The starting design is a 65-residue minibinder that lies against the bacterial copper chaperone PCu(A)C, using the edge of one strand and the sides of two helices. Every structure and every effect on binding described here comes from computation, not from measurement.

Target sequence: MRRLMAALLCIGFVSAPAAADEVKAGTITIADAWARATPPAAQVGGAYLILKNAGSPDKLVSASTPVAERTEFHRMSLEDGVMKMRHLPAIEVPAHGTIELKPGGTHLMLVGLKQPLKEGERFPLTLRFERSGTVELQVAVRKMGASGHGSH

Starting binder: EDEIRIKFYYEIEPDGDKNTFYLILQHGDVPIKIELKDVKPDKDSIIEFVIDNFPTILSLLLKNQ

Co-folded model of the target and the binder:
């Protein structure tokens, strides 16, 4: 009696999470796009990224996302117990420069959130540059605020 | 040119053998008081908390007019 043993080879495709490592628009490279998770009734969210310019001066002039009614550019600073926040009409990106949008500095403000931003999710963001054109990228939602990085 | 200004400071209240820390945020007439949990009671850690939670803080302030 012969027995035939068939080995079943299961090849699983594990999709890596599509984190936006880098996205290019003309001479602009956009990197490390992320947003802070929000509690359920939040009306405003924050998003951050890095702009690297390998060419002539440019400007980020508008941004939009389906998760909010409007996206604005803001700069934050803290001085002697006062938080100041100023609207920016555009973000200048100097020739051969790098602009980091980060908490406590220049950032994207997502105004009129349609639903909470949940950690581990991603959402599309469209950026329009004056010279380098329009690009869409994915924004990774990170944990809600409360950094454990106290020190100096 | 429009600039939003939010004053913040903290208060310490005794709570048995330890202190409870509160963040006070003021924009307009009515302050918001937030109990600080899991935040070291020092200036740099409180500033980092404000920065890290700015969208939530702004949402709370807008609701309170």

The binder's first strand pairs with a target strand: I4, V-shaped branched I6 and F8 make backbone hydrogen bonds to the target's M85, M83 and G81. Binder E3 forms a salt bridge with target R86, while binder R5 sits near the like charge of target K84. In the first helix, I47, V50 and I51 cover a hydrophobic patch made by the target's M76, L78 and M83, and D52 pairs with target R36. The second helix sets F54 and L58 among the target's methionines, P55 against target V44 and G45, and S59 beside the target loop at A42 and Q43.

Is a variant carrying K40E and T56D an improvement or a regression over the starting design?

Prediction: A regression. Binder K40 is a loop residue with no stable target contact, and T56, in the second helix, rests on target P39. The variant has no reliable pose, so its contacts cannot be read. Both mutations add negative charge, and an aspartate may be costly to shield from water beside a proline, but either could be responsible.

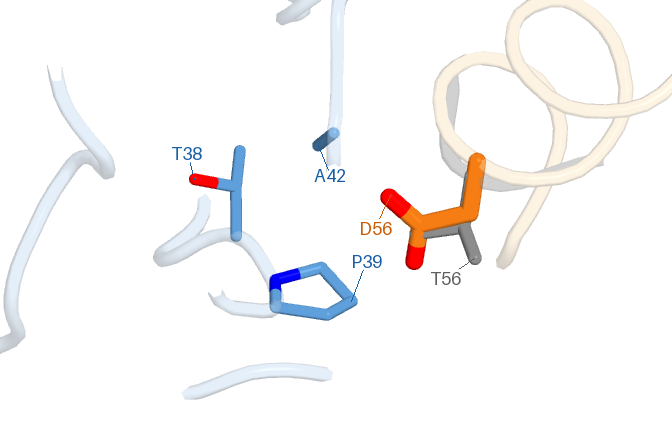
T56D near target T38, P39 and A42, with the old side chain gray, the new one orange and target residues blue. Here and below, any dashes link polar atoms that lie close in one sampled model; the discussion ignores those that don't recur across predictions.

Are I4N and N53D predicted to strengthen or weaken binding?

Prediction: They weaken it greatly, and no trustworthy pose emerges. Binder I4 pairs with target M85 through its backbone and also lies against that side chain. Asparagine is polar and less inclined to form a strand, so it plausibly undermines both roles. N53D, however, puts a charge in the turn that touches target G145, and may share the blame.

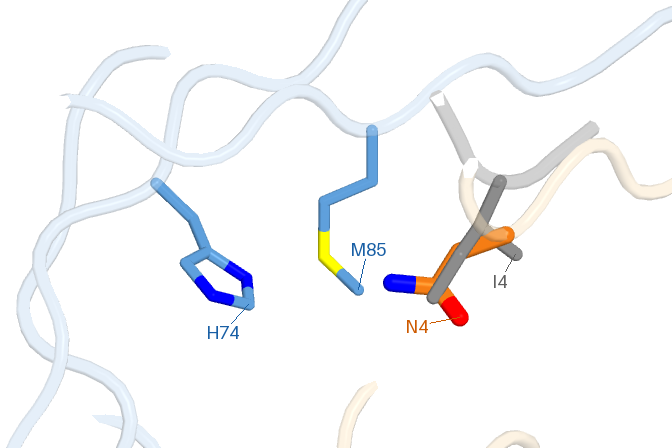
I4N beside target H74 and M85.

Would T56N with K63R be a step backward?

Prediction: No, more like standing still. Binder N56 rests on target P39 as threonine did. Farther along the second helix, R63 grazes the target's A41 and Q43 as lysine did, and also P40. Position 56 seems to accept a neutral polar replacement, which hints that charge contributes to the failure of the T56D variant. The starting design stays in place.

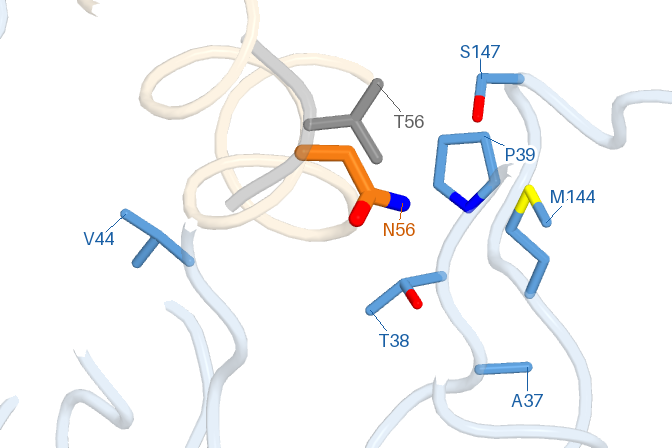
T56N among target A37, T38, P39, V44, M144 and S147.

Do I6V and L58F make the binder stick better?

Prediction: Yes, binding improves. Binder V6 keeps the backbone bond and side-chain contact with target M83, and F58 meets target M85 and M109, just as leucine did. Valine suits strands and aromatic rings sit well against methionine, but the unchanged partners do not reveal the source of the gain. Both mutations enter the best design so far.

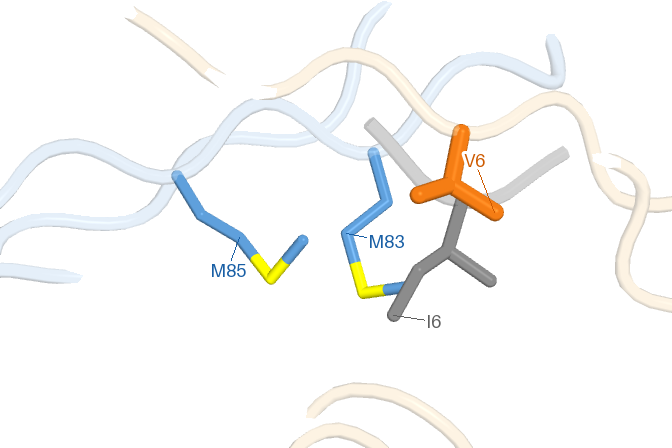
I6V next to target M83 and M85.

Is the L36Y and D38S variant an improvement or a regression over the best design so far?

Prediction: A regression. Neither binder loop position holds a lasting target contact beforehand. Y36 gains a hydrogen bond to target S147 and binder N53 gains one to the backbone of target G145, while S38 stays free. Meanwhile, binder V50 and I51 lose target L78, and F8 loses target V82. The new peripheral bonds apparently do not repay the lost hydrophobic packing.

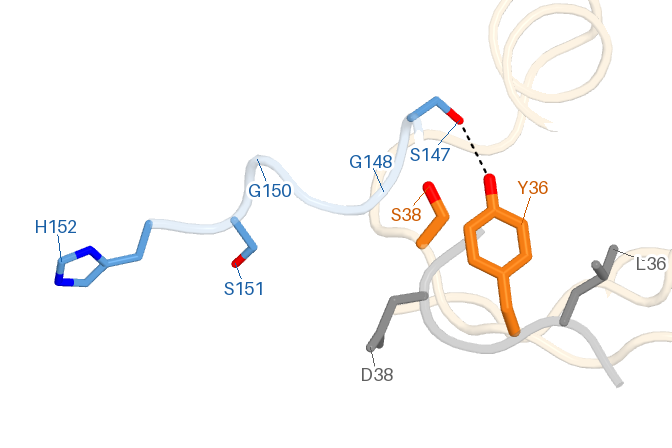
L36Y and D38S near target S147, G148, G150, S151 and H152.

Is exchanging two neighbors, F54P and P55F, expected to strengthen or weaken binding?

Prediction: It strengthens binding. At the start of the binder's second helix, F54 touches the target's M76, M83, M85, H107 and M109, while P55 covers target G45 and G46. Afterward, P54 keeps only M76, but F55 spreads over the target's V44, G45, G46, Y48, H107 and M109. Binder S59 loses its packing against target V44. Glycines leave an open surface that a flat ring can cover, and proline suits the start of a helix, so the two probably work together. The exchange is carried forward.

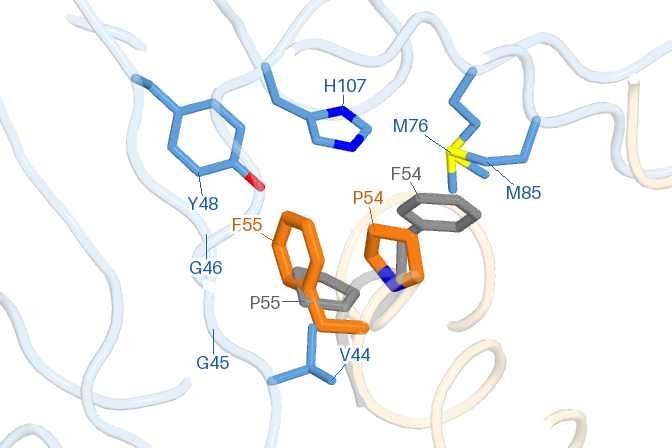
F54P and P55F against target V44, G45, G46, Y48, M76, M85 and H107.

Would P31I and S59N set the binder back?

Prediction: No, they are a step forward. Position 31, in the binder's third strand, stays clear of the target with either residue. S59 by now only brushes target V44, whereas N59 lies against target A42 and V44 and hydrogen-bonds to the backbone of Q43 and V44. Binder L62 gains target Q43, though D52 packs less against target R36 and F55 gives up target V44 and Y48. The longer amide likely reaches the exposed backbone better, while replacing proline may steady the binder's sheet. Both mutations are kept.

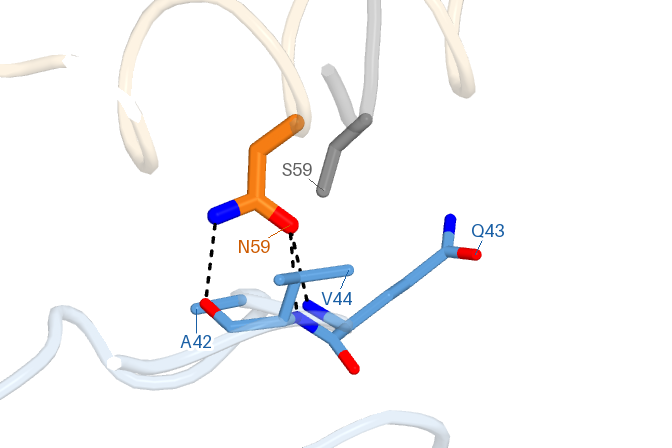
S59N beside target A42, Q43 and V44.

Does the binder hold on better with K7R and L36V?

Prediction: No, binding gets worse. In the binder's first strand, K7 skims target G81 and V82, and R7 settles more fully on V82. Binder V36, like leucine, makes no persistent contact, and I51 loses target G104. These small shifts do not clearly explain the decline. Since both variants that replace L36 fare worse, it may support the binder's own fold.

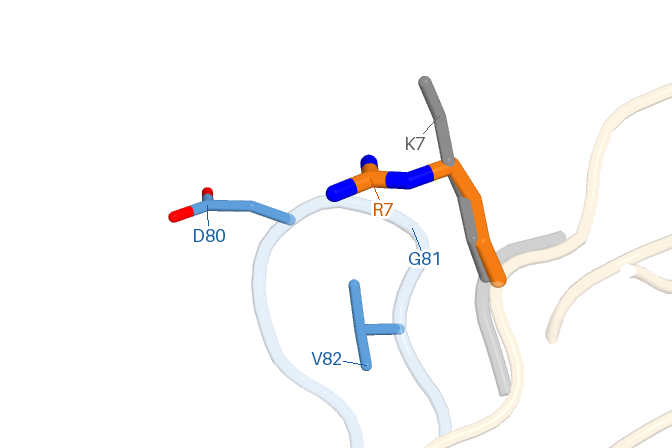
K7R near target D80, G81 and V82.

Is V50A with N59W an improvement or a regression?

Prediction: A large regression, with no dependable pose. Binder V50 sits against target L78 and M83, and alanine would probably leave a gap there. Tryptophan at binder position 59 is much bulkier than asparagine and lacks the amide suited to the backbone of target Q43 and V44. Either change could disrupt the interface.

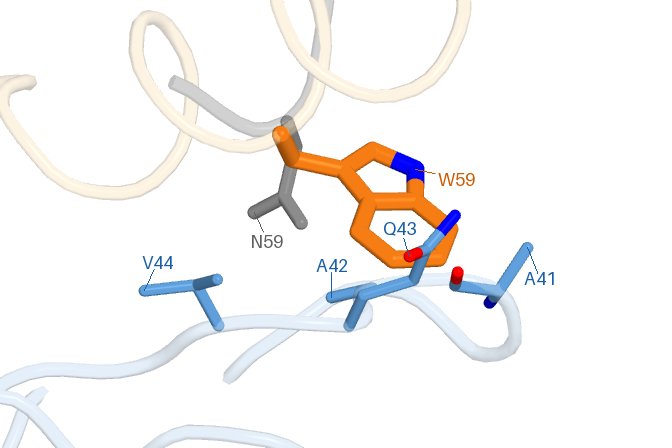
N59W near target A41, A42, Q43 and V44, with the variant laid onto the earlier design's pose.

Should I51F and L62V strengthen or weaken binding?

Prediction: They weaken it sharply. Binder I51 fits against the target's L78, P103 and G104, while F51 keeps L78 and G104 but misses P103. Binder L62 leans on target Q43, and the shorter valine only grazes Q43 and V44. A rigid ring may fit poorly at 51, and valine is less favorable in a helix than leucine, though the two effects cannot be separated.

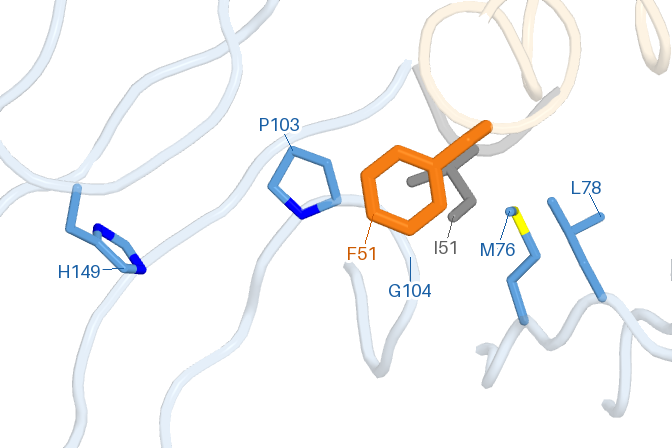
I51F among target M76, L78, P103, G104 and H149.

Would I47F and L62Q be a step backward?

Prediction: Yes, binding worsens. In the binder's first helix, F47 touches target L78 as isoleucine did, finding no new partner for its extra bulk. Binder Q62 lets go of target Q43 and only brushes V44. Both variants that replace L62 loosen the Q43 contact and decline, which suggests that leucine is useful there, although each also carries a new phenylalanine.

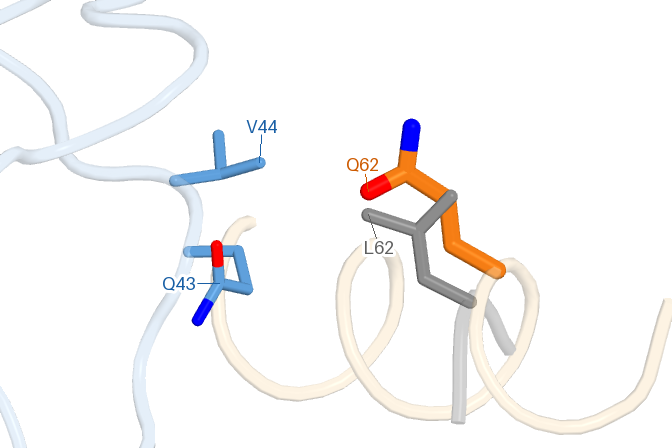
L62Q beside target Q43 and V44.

Do F58L and K63E help the binder stick?

Prediction: Yes, they improve binding. Back at leucine, binder position 58 keeps target M83 and M85 and trades M109 for V44. Binder P54 gains target M85, and N59 loses its packing on target V44. E63 lightly touches target A41 and Q43, where lysine had no settled contact. Leucine may fit better now that the binder has a ring at 55, but the charge reversal could also contribute. Both mutations join the best design so far.

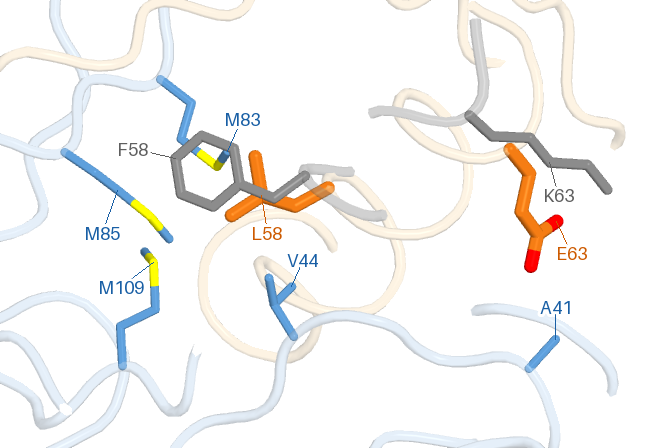
F58L and K63E with target A41, V44, M83, M85 and M109.

Is K7R, now paired with E48K, an improvement or a regression?

Prediction: Neither; it performs on par. Binder R7 skims target G81 and V82 like lysine, and also D80. In the binder's first helix, K48 just reaches target S147, where glutamate had no regular partner. These glancing contacts seem to matter little. The result points tentatively to L36V as the trouble in the earlier K7R variant, though the binder has changed since then. Neither mutation is kept.

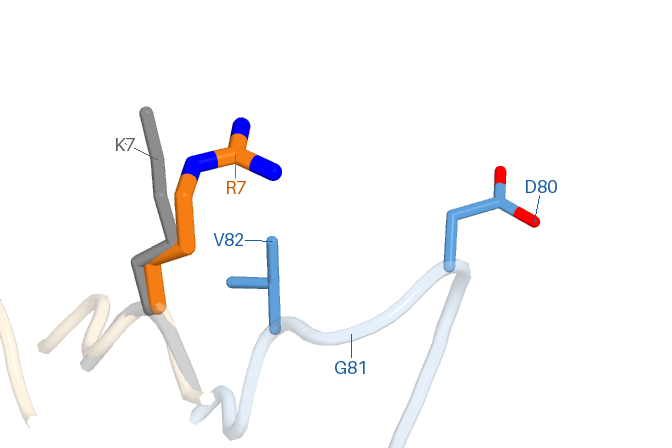
K7R alongside target D80, G81 and V82.

Are I51L and P54I predicted to strengthen or weaken binding?

Prediction: They weaken it. Binder L51 retains target L78 and adds a backbone hydrogen bond to target R36, but loses P103 and G104. Binder I54 keeps target M76 and swaps M85 for P103. Binder L62 gains target V44, yet I47, V50 and L58 lose the target's L78, M83 and V44, respectively. Shape appears to count here as well as hydrophobicity, since these nonpolar replacements come with looser packing across both helices.

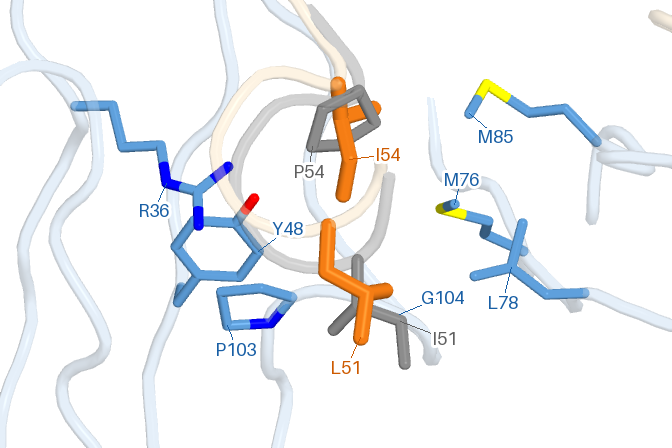
I51L and P54I among target R36, Y48, M76, L78, M85, P103 and G104.

Would K37N and E63F be a step backward?

Prediction: No, binding stays about level. Binder N37 drops the faint loop contacts that lysine makes with target S151 and H152. Binder F63 lies on target Q43 and V44, and F55 regains V44, but L58 loses V44 and L62 loses Q43. The ring seems to take over surface that its neighbors already cover. The best design so far is unchanged.

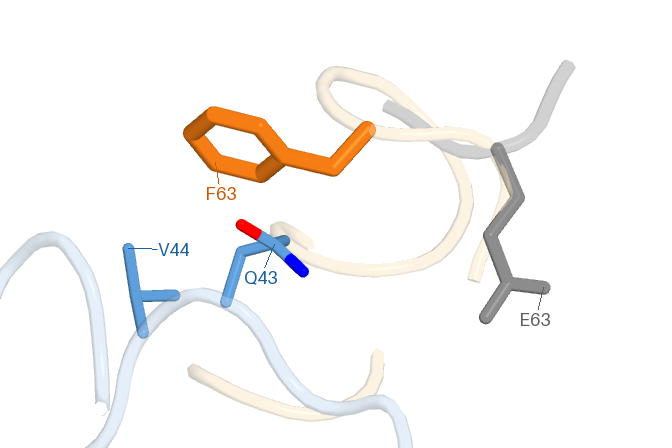
E63F beside target Q43 and V44, with the old binder laid onto the new pose.

Do R5I and V50I give the binder a better grip?

Prediction: No, binding remains roughly where it was. Binder I5 removes the positive charge near target K84 and only lightly touches target V82, M83 and K84. Binder I50 meets target L78 and M83 as valine does, while L62 gains target V44 and L58 loses target M83. Relieving the like-charge pairing brings no evident benefit in this combination, and position 50 seems to tolerate a slightly larger branched residue. The mutations are not carried forward.

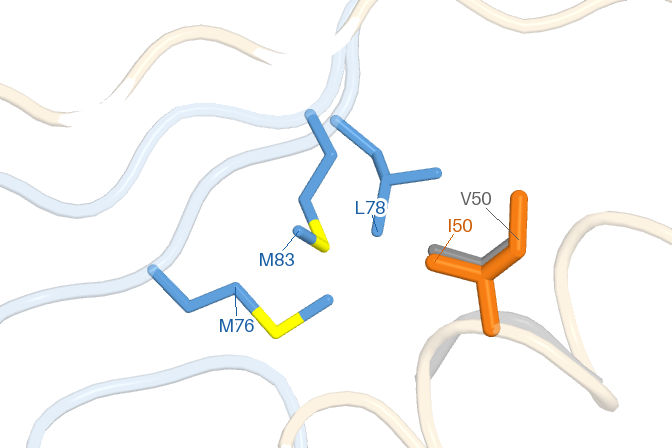
V50I against target M76, L78 and M83.

The best design overall is the one reached with F58L and K63E. It differs from the start by I6V, P31I, F54P, P55F, S59N and K63E, and it is predicted to bind far better, with a confidently modelled interface.

Final binder: EDEIRVKFYYEIEPDGDKNTFYLILQHGDVIIKIELKDVKPDKDSIIEFVIDNPFTILNLLLENQ

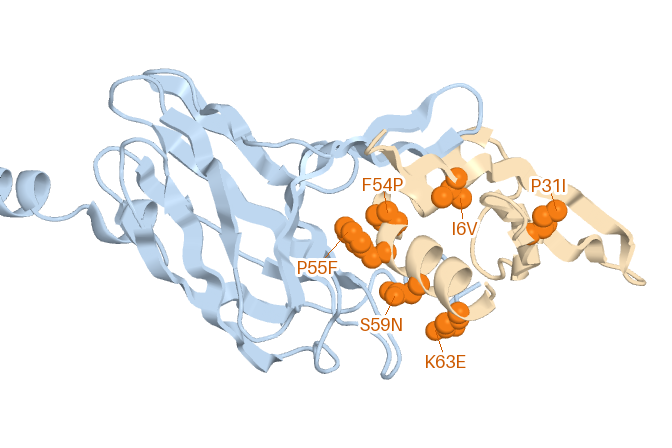
The whole final complex, with the target pale blue, the binder pale orange and the side chains that differ from the start as orange spheres.

Against this target, the predictions favor a binder strand that pairs with the backbone of the target's G81, M83, M85 and H87, with hydrophobic side chains at binder positions 4, 6 and 8 and E3 facing target R86. They favor branched aliphatic residues around target L78 and M83: isoleucine at binder positions 47 and 51, and valine or isoleucine at 50. In the binder's second helix, they favor proline at 54 followed by an aromatic ring over target G45 and G46, leucine at 58 against the target's methionines, asparagine at 59 for the backbone of target Q43 and V44, and leucine at 62.

The predictions disfavor variants with a polar residue at binder position 4, alanine at 50, rings at 47, 51 or 59, aspartate at 53 or 56, or replacements for L36 or L62. Each warning comes from paired mutations, so none is established alone. More broadly, the predictions favor preserving the close hydrophobic fit over adding contacts at its rim.